How does a protein grip a surface where hydrophobic side chains lie among carboxylates? The former gain from being buried, while the latter resist giving up water unless they find a polar partner. That is the problem posed by this site, built largely of helices and strands, on a PqqD family protein from an unclassified Sphingomonas.

Here is the target: MPPETLTPTHRVSHGQQLLTAAAGAEVLMLSIDHSVYCGLDEIASDVWARLAQPMTIAELCDSMCMDYSGERDQILADLIELLTELRAHGIIDVV

Here is the starting binder, a nanobody: QVQLQESGGGLVQAGGSLRLSCKASGITEFIKRTTWYRQAPGKERELVALIYSGGGTNTVDSVKGRFTISRDNVQNTVYLEMNNLKPEDTAVYYCNAEEKHIGLEYWGQGTQVTVSS

Structure prediction before any mutation:
């Protein structure tokens, strides 16, 4: 089944069954359920850190806009693309 | 998950040509880069050419002008066109794909290229 398209009103959170460790600015992960070992790049790790509490994608975009330069619409599009990749691997969930 | 399958290898005379294919299946939309590597007996695996999802390519100097990497987005296949083959090109050729933001990569099982003099 193709994944549901993410929208700004969707609320996202950390995925379940993840073990994480910091390595500088990056997050290393082991997904217990999927037996996947991976690292998040710098931008994905930053998004992970901001999701310490669940929030909507719109709220997350607003948070990113405070620290990143560029047009909000472009930041939102890039964020949704990133979150879609993370969701596909169980790193985040829609709640 | 992504699975990669190489094909197109074989035995060829020096000066000949081959086209290798790397067909990707599964959830392929998050791949940022596909790379051909080769490994000759007793040597370390070495990068040959790569192509980014945006279309940019890079080819190592030792094969520049002889090898061309390209992609067919409809078939989800990356090609390595090899011309003017030399015996030193003899190796197992491997396809590798890497995801955009997650440090996951995938490998094919390899295809043998043998160039006889």

All the structures we discuss are predicted by computer, and the outcomes come from scoring their interfaces, not from measurement. Numbering runs sequentially along each chain, with no antibody scheme.

At the start, the binder's CDR3 loop, from Glu99 to Leu104, makes most of the contact, joined by Phe30 of CDR1. Each trial makes replacements in the parent, meaning the best design so far, and is compared with it.

## Trial 1: Aspartates at 30 and 101

We begin with p.Phe30Asp + p.His101Asp. Phe30 rests against the target's helical Thr84, Glu85 and Ala88. His101 hydrogen-bonds with target Asp41 and Glu85 and touches Leu82.

The variant is far inferior by the score. No reliable complex emerges. Both replacements bring negative charge toward acidic residues, so repulsion is plausible, though we cannot apportion the blame.

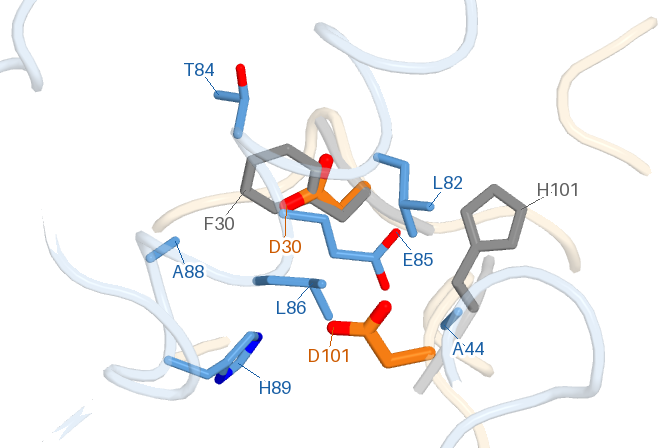
Here p.Phe30Asp + p.His101Asp is overlaid on the parent's pose, with old side chains gray, new ones orange, and target residues including Leu82, Thr84 and Glu85 blue. The close-ups each come from a single predicted structure, whose polar contacts are dashed; the text follows the consensus of the predictions, so the two can differ.

## Trial 2: Positions 30 and 104

Next comes p.Phe30Trp + p.Leu104Met. Phe30 lies on the target helix, while Leu104 contacts target Val36, Cys38 and His89.

The calculation strongly disfavors this pair. The binder cannot be placed with confidence. Both new residues are hydrophobic, which suggests that shape matters at one position or both.

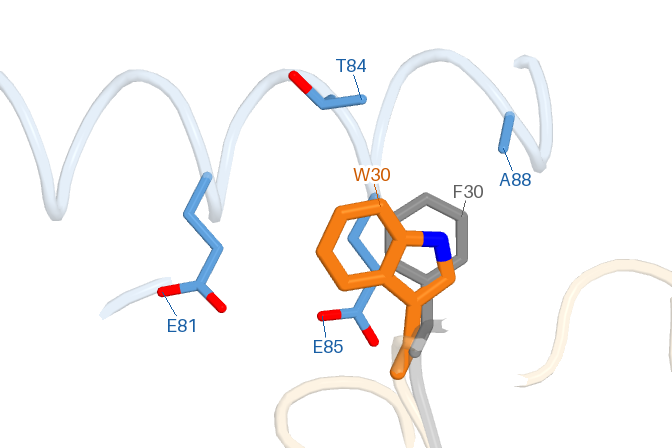
We see p.Phe30Trp beside target Glu81, Thr84, Glu85 and Ala88.

## Trial 3: Positions 30 and 102

Now consider p.Phe30Tyr + p.Ile102Leu. Besides the ring on the helix, this changes Ile102, which nestles among target Cys38, Glu85, Leu86, His89 and Ile91.

By the model, this variant is much less likely to bind. Its placement is uncertain. The added hydroxyl or leucine's different branching may spoil a close fit.

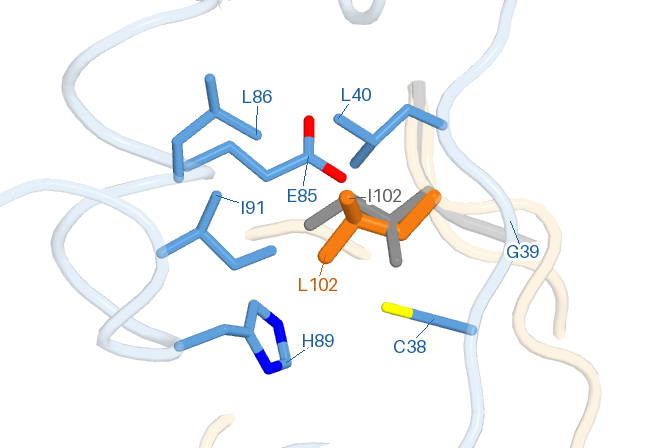
Target Cys38, Leu86, His89 and Ile91 surround p.Ile102Leu.

## Trial 4: Positions 99 and 103

Here we have p.Glu99Leu + p.Gly103Asn. Glu99 touches and hydrogen-bonds to target His89, although it sits near the similarly charged Glu85. Gly103 pairs its backbone with that of target Gly39.

The change is computed to be unfavorable. It yields no dependable pose. Perhaps losing the His89 bond outweighs any relief from repulsion, but asparagine may contribute too.

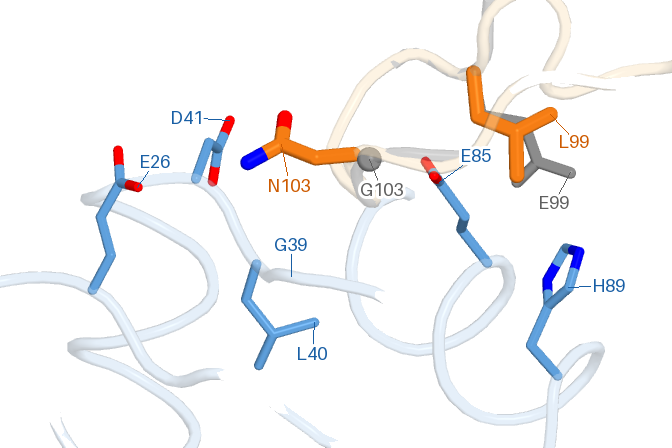
This is p.Glu99Leu + p.Gly103Asn near target Gly39, Glu85 and His89.

## Trial 5: Positions 101 and 106

In p.His101Asn + p.Tyr106Thr, we replace the histidine lying against target Asp41, Leu82 and Glu85, and a CDR3 tyrosine that only grazes His89.

This variant is inferior by the score. Asn101 hydrogen-bonds to Glu85 but gives up Asp41 and Leu82. Binder Lys100 loses its salt bridge to target Glu81, and Ile102 loses some contacts. Binder Gln1 and Ile27 now reach the target, suggesting a shift that fails to compensate.

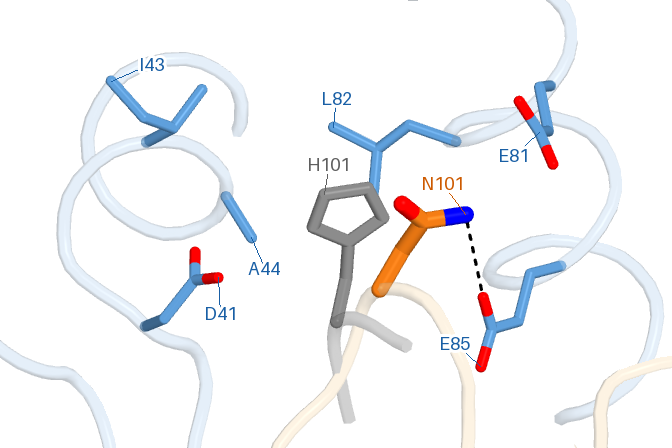
Target Asp41, Leu82 and Glu85 appear around p.His101Asn.

## Trial 6: Aspartate at 99

The single replacement p.Glu99Asp keeps the charge but shortens the side chain that bonds to target His89.

It is heavily disfavored by the calculation. No convincing pose remains. Charge alone evidently does not suffice, and glutamate's reach probably matters.

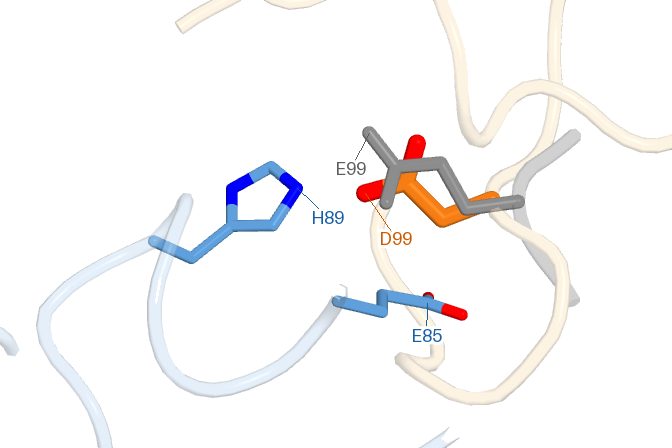
Here p.Glu99Asp appears with target Glu85 and His89.

## Trial 7: Positions 52 and 102

Take p.Tyr52Asp + p.Ile102Val. Tyr52, in CDR2, has no consistent target contact, while Ile102 sits between the target's strand residue Cys38 and its helix.

The pair is superior by the score and becomes the parent. Val102 retains Cys38, Glu85 and His89, including the backbone hydrogen bond to Glu85, but no longer reaches Leu86 or Ile91. Binder Leu104 also leaves His89. These losses do not explain the gain, and neither replacement can claim it alone.

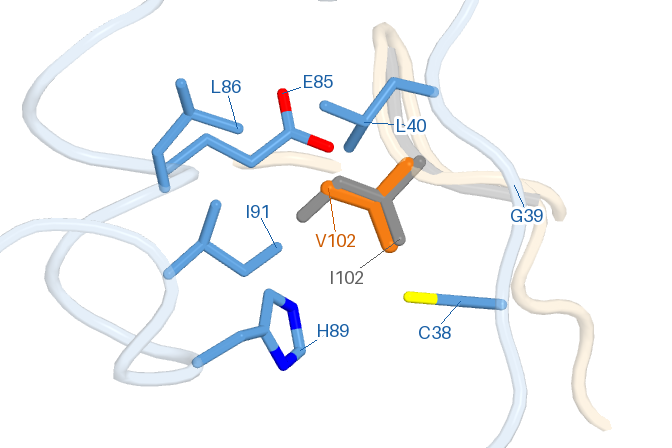
We see p.Ile102Val among target Cys38, Glu85, Leu86, His89 and Ile91.

## Trial 8: Isoleucine at 99, phenylalanine at 103

With p.Glu99Ile + p.Gly103Phe, hydrophobic residues replace the hydrogen-bond partners of target His89 and Gly39.

The result is computed to be very unfavorable. The binder finds no well-defined position. Isoleucine cannot make glutamate's side-chain hydrogen bond, a possible cause, although the ring's effect is not isolated.

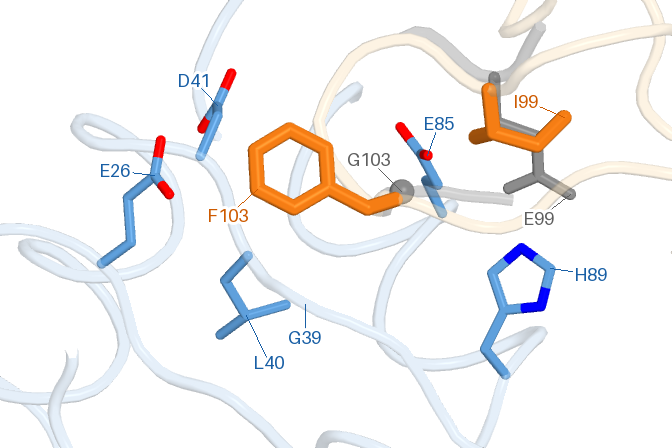
Target Glu26, Gly39, Glu85 and His89 accompany p.Glu99Ile + p.Gly103Phe.

## Trial 9: Rings at 101 and 103

The same phenylalanine appears in p.His101Tyr + p.Gly103Phe. In this parent, His101 touches target Asp41 and Leu82, and Gly103 bonds to Gly39.

The score is essentially unchanged, so the parent stays. Both positions keep their backbone hydrogen bonds. Tyr101 trades the side-chain bond to Asp41 for one to Glu81, while Phe103 lies across target Glu26, Gly39, Leu40 and Asp41. So position 103 can accommodate bulk, at least here, which points toward position 99 as the previous trial's problem.

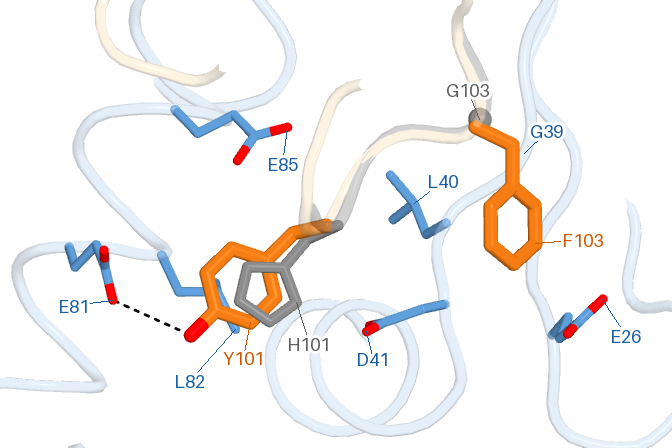
This view shows p.His101Tyr + p.Gly103Phe with target Glu26, Asp41 and Glu81.

## Trial 10: Glutamine at 99

What about p.Glu99Gln? The side chain touching target His89 keeps its length and sheds its charge near Glu85.

This design is far less likely to bind, by the model. There is no trustworthy pose. Since glutamine can also hydrogen-bond, I infer that the carboxylate itself matters.

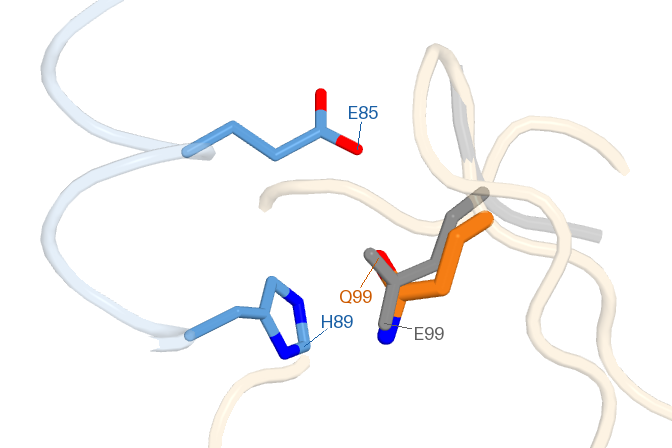
Target Glu85 and His89 are drawn beside p.Glu99Gln.

## Trial 11: Positions 99 and 104

We turn to p.Glu99Leu + p.Leu104Pro. Glu99 engages target His89, and Leu104 currently touches Cys38.

By the score, the variant is markedly inferior. The complex is left unresolved. Proline might distort the loop, but losing Glu99 could be explanation enough.

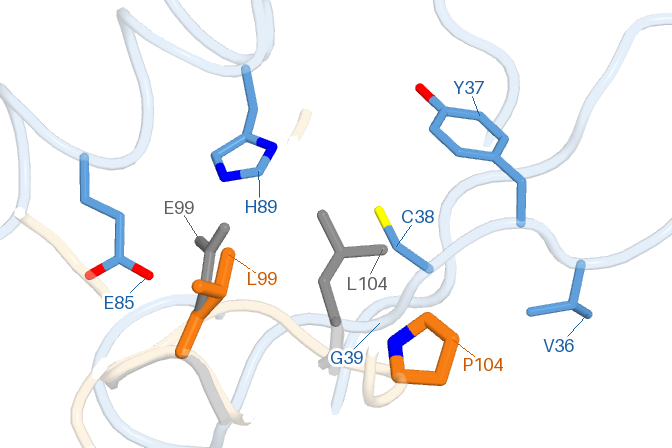
Here is p.Glu99Leu + p.Leu104Pro with target Val36, Cys38 and His89.

## Trial 12: Positions 99 and 102

In p.Glu99Arg + p.Val102Leu, the charge beside target Glu85 and His89 reverses, and the valine touching Cys38, Glu85 and His89 grows.

The calculation disfavors this by a wide margin. No credible arrangement appears. Any attraction between arginine and Glu85 apparently cannot offset the missing glutamate, the altered branching at 102, or both.

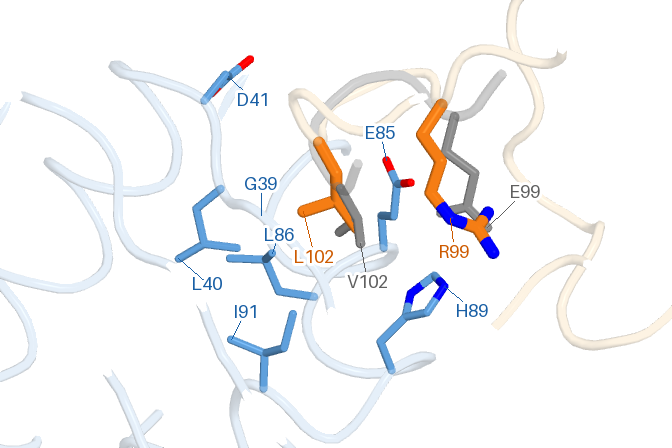
We see p.Glu99Arg + p.Val102Leu near target Glu85, Leu86 and His89.

## Trial 13: Positions 58 and 99

Next is p.Asn58Tyr + p.Glu99Leu. Asn58, in CDR2, makes no lasting contact, whereas Glu99 bonds to target His89.

The pair is computed to be highly unfavorable. Like the other Leu99 variants, it lacks a reliable pose, making that replacement the likelier cause.

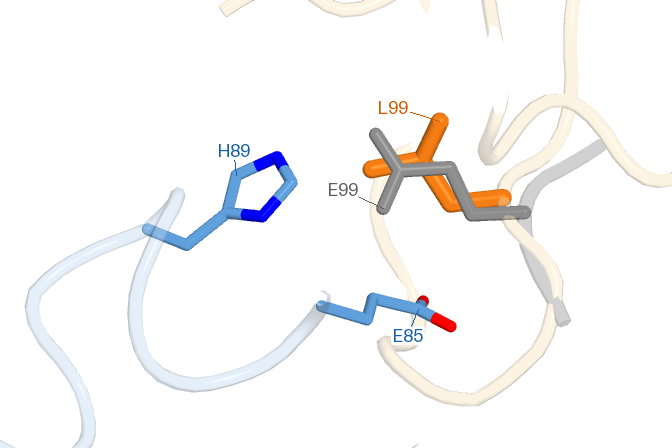
This view places p.Glu99Leu beside target Glu85 and His89.

## Trial 14: Positions 29 and 103

Consider p.Glu29Gln + p.Gly103Ser. Glu29, in CDR1, has no regular partner on the target, and Gly103 offers only its backbone to target Gly39.

The calculation favors the pair, and both replacements carry forward. Ser103 keeps the backbone bond, rests against Gly39 and adds a side-chain hydrogen bond to its backbone. Gln29 brushes target Thr84, and binder Leu104 regains His89. The added bond may help, as may removing a negative charge near an acidic surface.

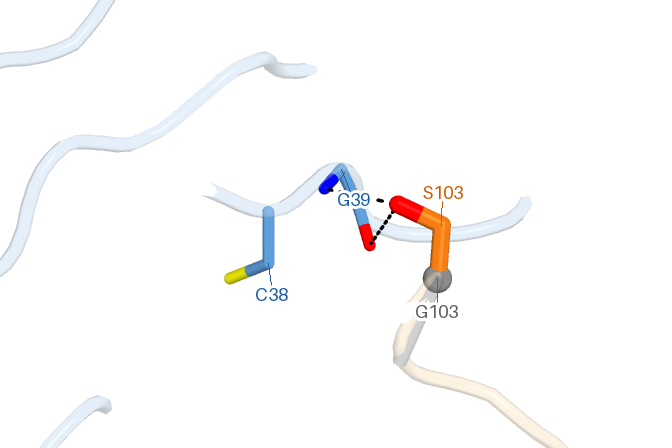
Target Cys38 and Gly39 appear with p.Gly103Ser.

## Trial 15: Arginine at 103

Now p.Ser103Arg exchanges the small side chain bonded to target Gly39 for a long, positive one.

By the model, this variant is more likely to bind, and it becomes the parent. Arg103 preserves the backbone pairing, touches Gly39 and Asp41, and forms a salt bridge with target Glu26. That charge pairing probably outweighs losing serine's hydroxyl bond and binder Leu104's contact with His89.

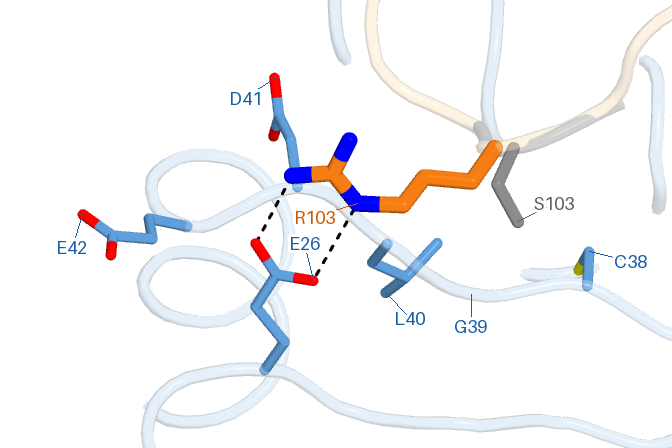
Here p.Ser103Arg is shown with target Glu26, Gly39 and Asp41.

## Trial 16: Tyrosine at 99

With p.Glu99Tyr, a phenol replaces the carboxylate that bonds to target His89.

The variant is greatly inferior by the score, and the parent stands. Its position on the target is undetermined. A bulky, neutral ring presumably cannot reproduce glutamate's interaction.

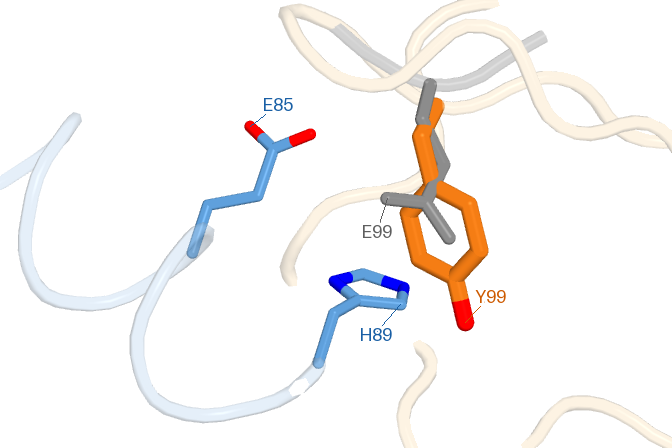
We see p.Glu99Tyr alongside target Glu85 and His89.

## What this target wants

The best design comes from trial 15 and carries p.Glu29Gln + p.Tyr52Asp + p.Ile102Val + p.Gly103Arg. It is far superior to the start by the score, although confidence in its predicted interface is only moderate.

Here is its sequence: QVQLQESGGGLVQAGGSLRLSCKASGITQFIKRTTWYRQAPGKERELVALIDSGGGTNTVDSVKGRFTISRDNVQNTVYLEMNNLKPEDTAVYYCNAEEKHVRLEYWGQGTQVTVSS

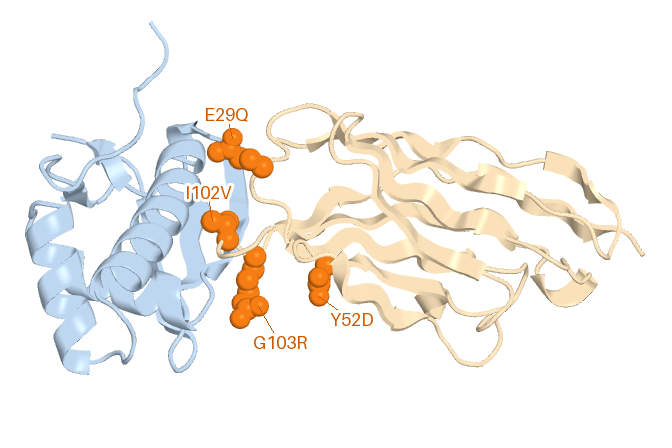
The whole final complex shows the target in pale blue and the binder in pale orange, with side chains that differ from the start as orange spheres.

The predictions favor a CDR3 whose backbone, at positions 101 to 103, hydrogen-bonds with target Asp41, Glu85 and Gly39. Around it, binder Lys100 and Arg103 supply positive charges for target Glu81 and Glu26. Position 99 calls for glutamate against target His89, despite the nearby Glu85: every alternative tried there loses the predicted pose.

The hydrophobic contacts come from binder Phe30 on the helix, Leu104 on the strand, and a beta-branched residue at 102, valine in the best design. Histidine suits 101, with tyrosine comparable when paired with Phe103.

The calculations argue most clearly against shortening or neutralizing Glu99. They also discourage replacing Phe30 or Leu104, putting leucine at 102, or putting aspartate or asparagine at 101, though that evidence comes only from paired replacements. The clearest room for change is at 103, where they favor a long, positive side chain that reaches the target's Glu26 while the backbone stays paired.